# A helical minibinder against an Aeromonas tail fiber assembly protein

The starting design was a 70-residue minibinder that laid its second and third helices against a short helix and the flanking loops of a tail fiber assembly protein from Aeromonas.

Target sequence, possibly a single domain: MTDNILHVTAPEWADPEHTAINLTVQFANQAEPVPFAATQSDPEPYGVELFVRARFGEYGEVAPYQAPPTPIPTEEEQQRELARRLQLAGDAIAPLGDAELLGILTPAETSRLAALRLYRVTLSRLPDTPGWPTTVDWPELPI

Starting design: QSLFEILLRKSGGNFPAFVEYLMEVYDDARRAAGPGGFSPEEREYFRSIFDEFLELYYEEEAARRARRAR

This is the structural model for those sequences.
Amino acid sequence: MTDNILHVTAPEWADPEHTAINLTVQFANQAEPVPFAATQSDPEPYGVELFVRARFGEYGEVAPYQAPPTPIPTEEEQQRELARRLQLAGDAIAPLGDAELLGILTPAETSRLAALRLYRVTLSRLPDTPGWPTTVDWPELPI
Amino acid sequence: QSLFEILLRKSGGNFPAFVEYLMEVYDDARRAAGPGGFSPEEREYFRSIFDEFLELYYEEEAARRARRAR
């Protein structure tokens, strides 16, 4: 181990394939411990040494990989998604609505228009549901 | 023939290759050991092989630098 490395703590897998280990390293030339991602392919021998010693348990058991948490959606983000879906529904409804007014809907178009209108009503009520904005049950766009 | 000598021959003394082969053997042995993992003696065995190679590698690096400085 190079003399510049004073101690190493907190080993944790950086990826589910176990190709890198995140470490907290105190270097002699730095006031604070710093994060270091150790890999077997590091071009510096001390980086490979850190990885191998971590694999051998020298710094304790390597903690399991933890995927980053899924961000919790904000009100603003969910309002933007709602607006996007309402726009798409409206664009799909408009020509079918014209065909309805003209009395020329096919049976398939009648069914699709009804499904799109139910979809749009469901969307418009989502802000009033108990899960809004964090847990939203988005309906699927009808085909 | 010792594991160190086998890995040294396979790798040709190349640092990345030696580490790759050592870690393959380590991983295979760890899987065979099962959920209990290695004993302290087994961990020390693998660590001693790596330490022996590191000593050889750094000695050769120092010798190489001394030859260039002439």
């Amino acid at each position: 181990m190079t003399d510049n490395i004073l101690h190493v703590t907190a080993p944790e897998w950086a990826d589910p394939e176990h190709t890198a280990i995140n470490l907290t390293v105190q270097f002699a030339n730095q006031a604070e411990p710093v994060p270091f991602a150790a890999t077997q392919s590091d071009p510096e021998p001390y980086g490979v040494e850190l990885f191998v010693r971590a694999r051998f348990g020298e710094y304790g058991e390597v903690a399991p990989y933890q995927a980053p948490p899924t961000p919790i959606p904000t009100e603003e983000e969910q309002q933007r998604e709602l607006a996007r879906r309402l726009q798409l529904a409206g664009d799909a409804i408009a020509p079918l609505g014209d065909a309805e007014l003209l009395g020329i809907l096919t049976p398939a178009e009648t069914s699709r228009l009804a499904a799109l209108r139910l979809y749009r009503v469901t969307l418009s009520r989502l802000p009033d549901t108990p899960g809004w904005p964090t847990t939203v049950d988005w309906p699927e766009l009808p085909i | 023939q010792s594991l160190f000598e086998i890995l040294l021959r396979k790798s040709g003394g190349n640092f990345p290759a030696f580490v790759e082969y050592l870690m393959e053997v380590y991983d295979d042995a760890r899987r065979a050991a099962g959920p209990g993992g290695f004993s302290p003696e087994e961990r020390e065995y693998f660590r001693s092989i790596f330490d022996e190679f590191l000593e050889l590698y750094y000695e050769e690096e120092a010798a190489r630098r001394a030859r260039r400085a002439r």

Binder residues L22, M23, Y26, F46, R47 and F50 surrounded target F56, while binder F15, V19 and Y57 covered the patch around target P45 and V48. Salt bridges joined binder D27, R47 and D51 to target R55, E58 and R53, respectively.

Every structure and outcome here reflects a computational prediction of the interface, not a laboratory measurement. Each step made one or two swaps in the template, meaning the best binder so far, and was compared with it.

## Around target F56 and Q40

The first step, R43→K in helix 3, left predicted binding about the same. The arginine had donated a hydrogen bond to the backbone of target F56, whereas the shorter lysine only grazed that residue. The bond therefore seemed dispensable. The starting design remained the template.

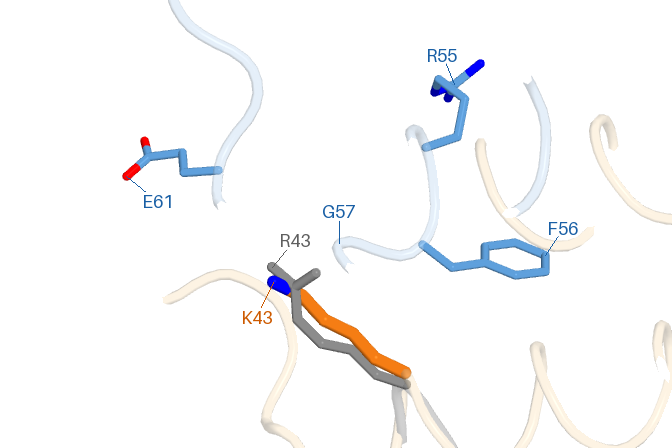
R43→K near target R55 and F56, with the old side chain gray, the new one orange and target residues blue. Dashes in these pictures mark polar contacts in a single prediction; the text counts only contacts that most of the models share.

Pairing E20→D with R47→K gave a large predicted loss. D20, in helix 2, gained a hydrogen bond to target Q40, which E20 had only brushed. R47 had rested against target F56 and paired with target E58, but the lysine did neither and sat near the like charge of target R53. Binder F15 and M23 also lost contact with target P45 and V52, respectively. Trading a salt bridge for repulsion was a plausible cause, though neither swap was tried alone.

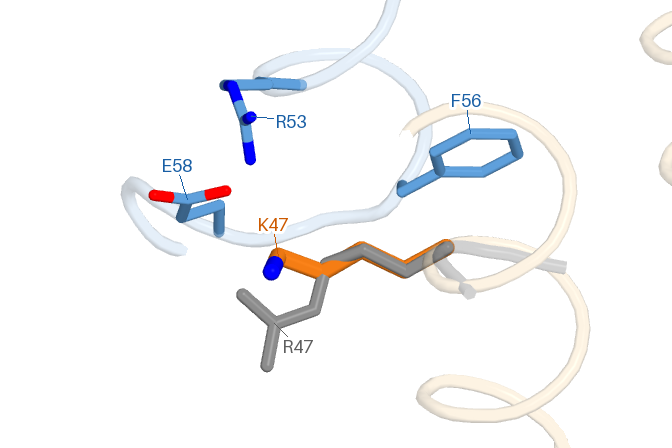
R47→K with target R53, F56 and E58.

F46→W in helix 3 was strongly disfavored by the calculation. The phenylalanine had lain against target F56, and the variant could not be placed reliably on the target. The larger indole may not have fitted the space available.

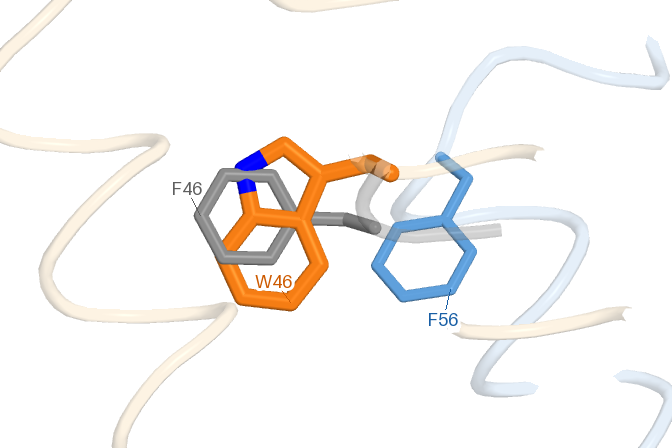
F46→W beside target F56, with the variant laid onto the template's pose.

## Along the target helix, from P45 to F56

F15→I in helix 2 was predicted to impair binding severely. The ring had covered target P45 and V48, and with isoleucine no dependable arrangement emerged. Aromatic faces stack well against proline, which a branched aliphatic side chain may have been unable to imitate.

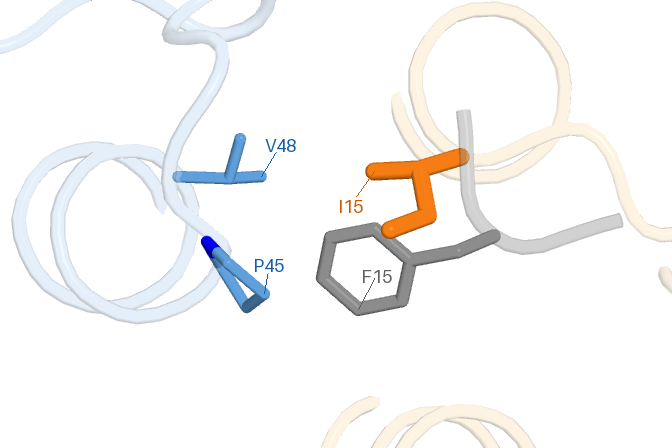
F15→I with target P45 and V48.

The next step combined F46→Q and Y58→E, for another large predicted loss. Binder F46 had met target F56, while binder Y58 had only skimmed target P45, Y46 and E49. The variant's placement was uncertain. Putting a polar amide in a hydrophobic contact was a likely cost, but a new carboxylate near target E49 could also have contributed.

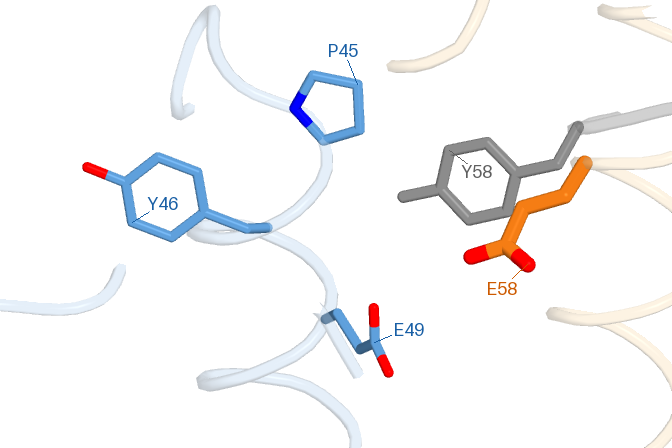
Y58→E near target P45, Y46 and E49, with the variant superimposed on the template's pose.

## Helix 2 opposite target Q40 and R55

Together, E20→V and Y26→M made little difference to the prediction and were not kept. Valine, like glutamate, scarcely reached target Q40. Methionine gave up the tyrosine's hydrogen bond to the backbone of target R55 but lay against target R55 and F56. Binder V19 gained contact with target V52, and binder R43 met target F56 as binder M23 left it. Nonpolar contact may have made up for the missing bond.

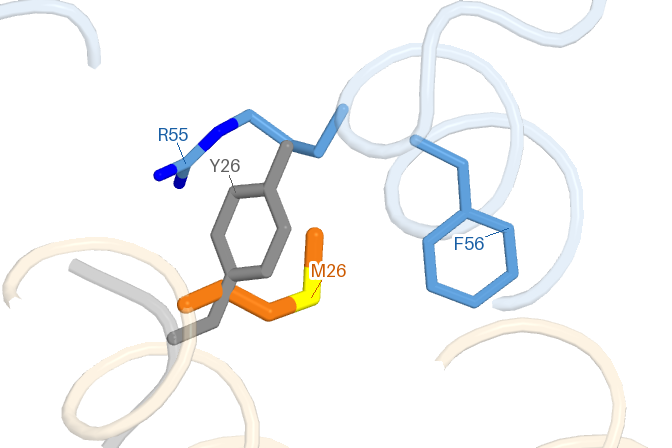
Y26→M with target R55 and F56.

E20→P was predicted to weaken binding. Contact with target Q40 stayed marginal, and binder R30 came near the like charge of target R55. Proline lacks the backbone NH that a helix uses for hydrogen bonding, so strain in helix 2 was a reasonable explanation.

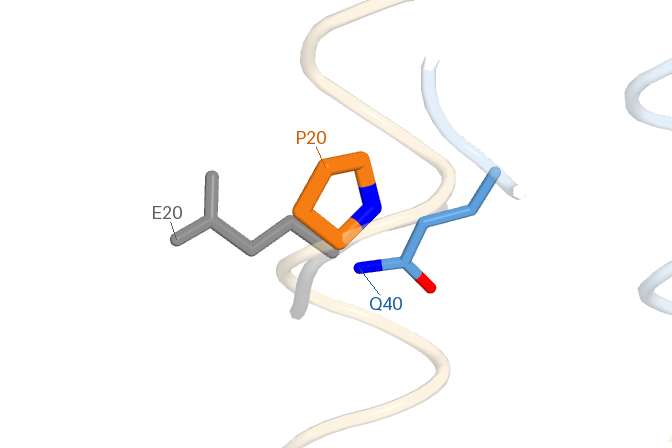
E20→P beside target Q40.

## The side chains enclosing target F56

The calculation strongly disfavored F46→K combined with F50→Y. Both phenylalanines had touched target F56, and F50 had also reached target E49 and V52. The swaps brought a charge and a hydroxyl into this largely nonpolar cluster, and no trustworthy model of the complex resulted.

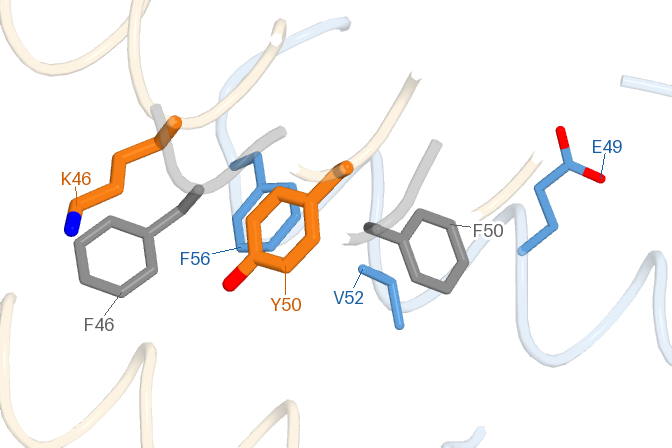
F50→Y and F46→K near target E49, V52 and F56, with the variant laid onto the template's pose.

F46→K alone also produced a large predicted loss. The contact with target F56 again gave way to an uncertain placement, perhaps because burying a charge is costly. Lysine was thus enough for a loss of this size, and the effect of F50→Y remained unknown.

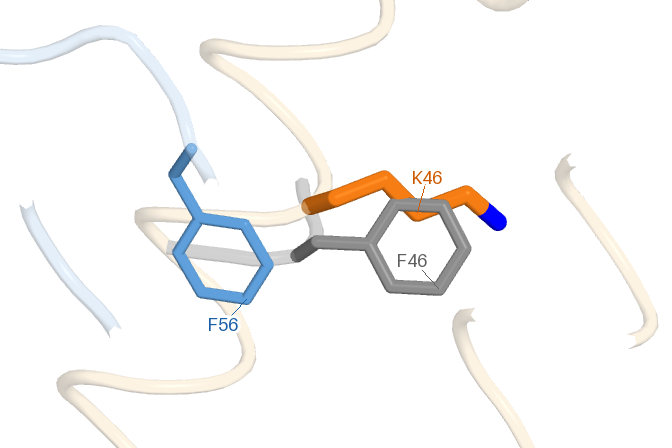
F46→K beside target F56.

L22→Y with R47→M was predicted to weaken binding greatly. Both new side chains still touched target F56, and methionine also met target R53, but it could not keep the salt bridge to target E58. Binder M23 lost target V52 and F56, binder Y26 lost its hydrogen bond, and binder R30 approached target R55. Either the missing charge or crowding by the bulkier tyrosine could have been responsible.

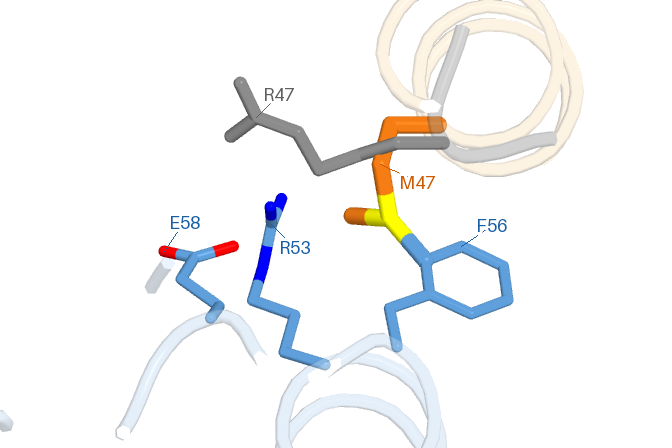
R47→M with target R53, F56 and E58.

## Binder position 15 and target P45

F15→Y together with F38→L was favored by the calculation, and this variant became the template. Tyrosine kept the ring's contacts with target P45 and V48 and added hydrogen bonds to the target backbone at P45 and E49. Position 38, in a binder loop, made no lasting target contact with either side chain. Binder V19 gained target V52. Binder R30 again neared target R55, so that proximity did not rule out a gain.

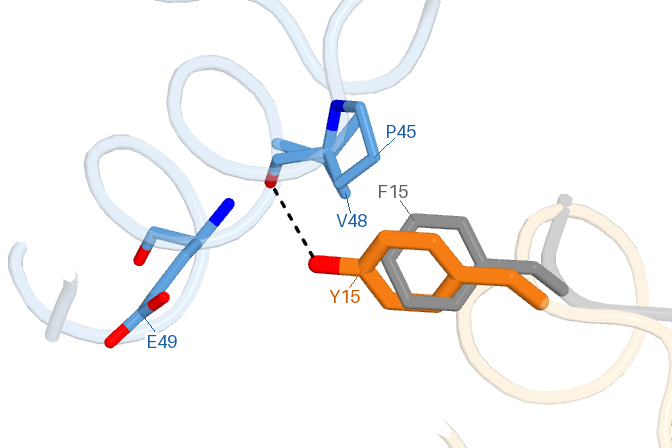
F15→Y with target P45, V48 and E49.

The reverse swap, Y15→F, was roughly neutral in the prediction. The ring still covered target P45 and V48, but the hydrogen bonds disappeared, as did the contact of binder V19 with target V52. Those interactions therefore seemed to contribute little. The result pointed toward L38 as a source of the preceding gain, although the contacts did not explain how. The template kept Y15 and L38.

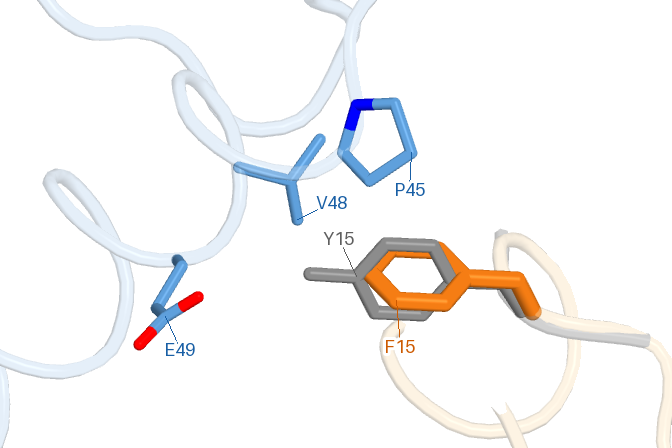
Y15→F with target P45, V48 and E49.

## The hydrophobic stripe of target P45, V48, V52 and F56

Repeated on this template, F46→W was again predicted to impair binding severely. This time the indole was seen against target F56. Binder Y26 gained a hydrogen bond to that residue's backbone, and binder F53 and L54 reached target V52, while binder Y15 lost its hold on target P45 and V48. The extra bulk apparently shifted the fit, and the new contacts did not compensate.

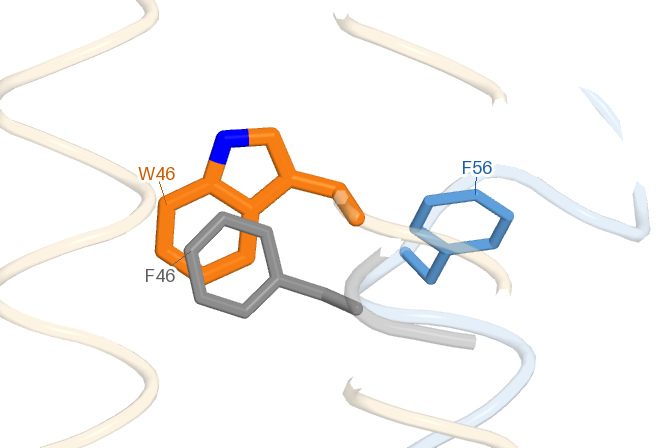
F46→W beside target F56.

Combining V19→F and Y57→F brought a large predicted loss. Valine had sat among target Q40, V48 and V52, whereas the larger F19 met target V52 and R55. F57 kept target P45 and added V48. Binder Y15 left those same residues, binder Y58 hydrogen-bonded to target E49, and binder R47 neared the like charge of target R53. The ring at position 19 may have pushed the binder out of register, but the swaps were not separated.

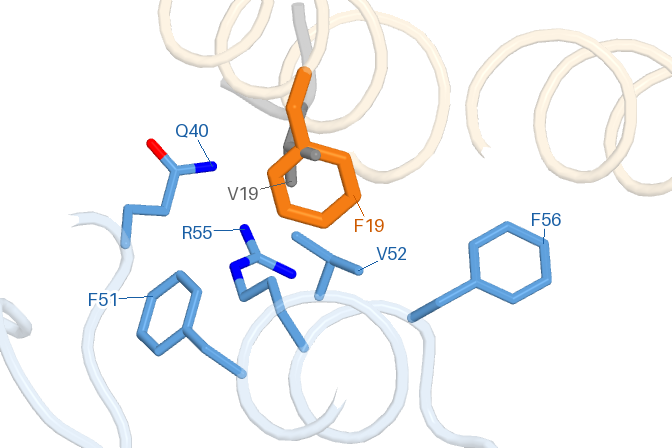
V19→F among target Q40, F51, V52, R55 and F56, with the old binder laid onto the new pose.

Y57→W in helix 3 was predicted to improve binding and was carried into the template. Tyrosine had touched target P45, and the broader indole spanned both P45 and V48. Binder Y58 settled against target T2 and P45, and binder R47 regained its salt bridge to target E58. Binder Y15 lost its contacts with target P45 and V48, suggesting that tryptophan had taken over this nonpolar patch.

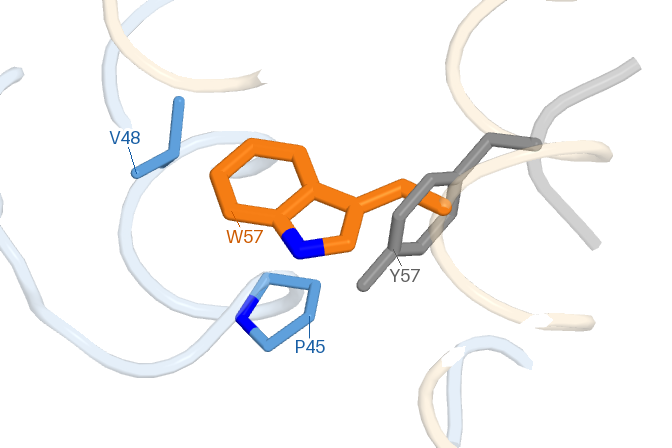
Y57→W with target P45 and V48.

M23→L with G36→E left predicted binding essentially unchanged, and neither swap was kept. Leucine retained the methionine's contacts with target Q40, V52 and R55 but not F56, which binder L22 now touched, perhaps in compensation. Binder R30 moved away from target R55. In the binder's loop, neither G36 nor E36 engaged the target consistently.

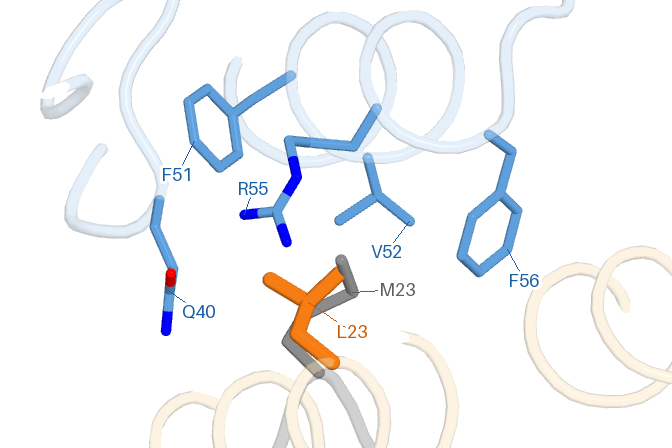
M23→L among target Q40, F51, V52, R55 and F56.

## The whole interface

The best design carried F15→Y, F38→L and Y57→W. It showed a large predicted gain over the start, and its interface was modelled with confidence.

Final design: QSLFEILLRKSGGNYPAFVEYLMEVYDDARRAAGPGGLSPEEREYFRSIFDEFLELWYEEEAARRARRAR

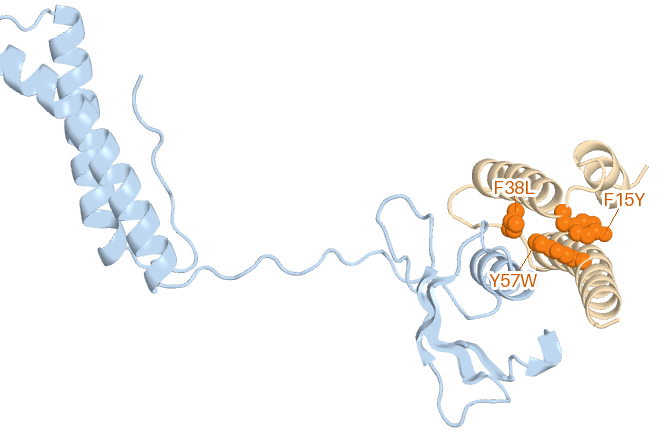
The final complex, with the target pale blue, the binder pale orange and side chains that differ from the start as orange spheres.

The predictions favored a binder that covered the target's hydrophobic stripe with side chains of well-matched size. At target F56 they preferred phenylalanine at binder position 46, where tryptophan and lysine were each strongly disfavored, as was a pair of swaps including glutamine. Binder F50, M23 and Y26 completed that cluster, and leucine at 23 and methionine at 26 were tolerated in paired swaps.

At target P45 and V48, the calculation favored tryptophan at binder position 57, flanked by Y58 against target M1, T2, P45, Y46 and E49. Before that tryptophan was present, binder position 15 accepted phenylalanine or tyrosine but not isoleucine. The favored designs also kept a small valine at 19 and carried leucine at 38, whose role remained unexplained.

Around this core, the best model paired binder D27, R47, D51 and R65 with target R55, E58, R53 and E44, respectively. The predictions argued against proline at binder position 20 and against extra bulk or charge at 46. With less certainty, because those swaps came in pairs, they also argued against replacing binder R47 or placing large rings at 19 and 22.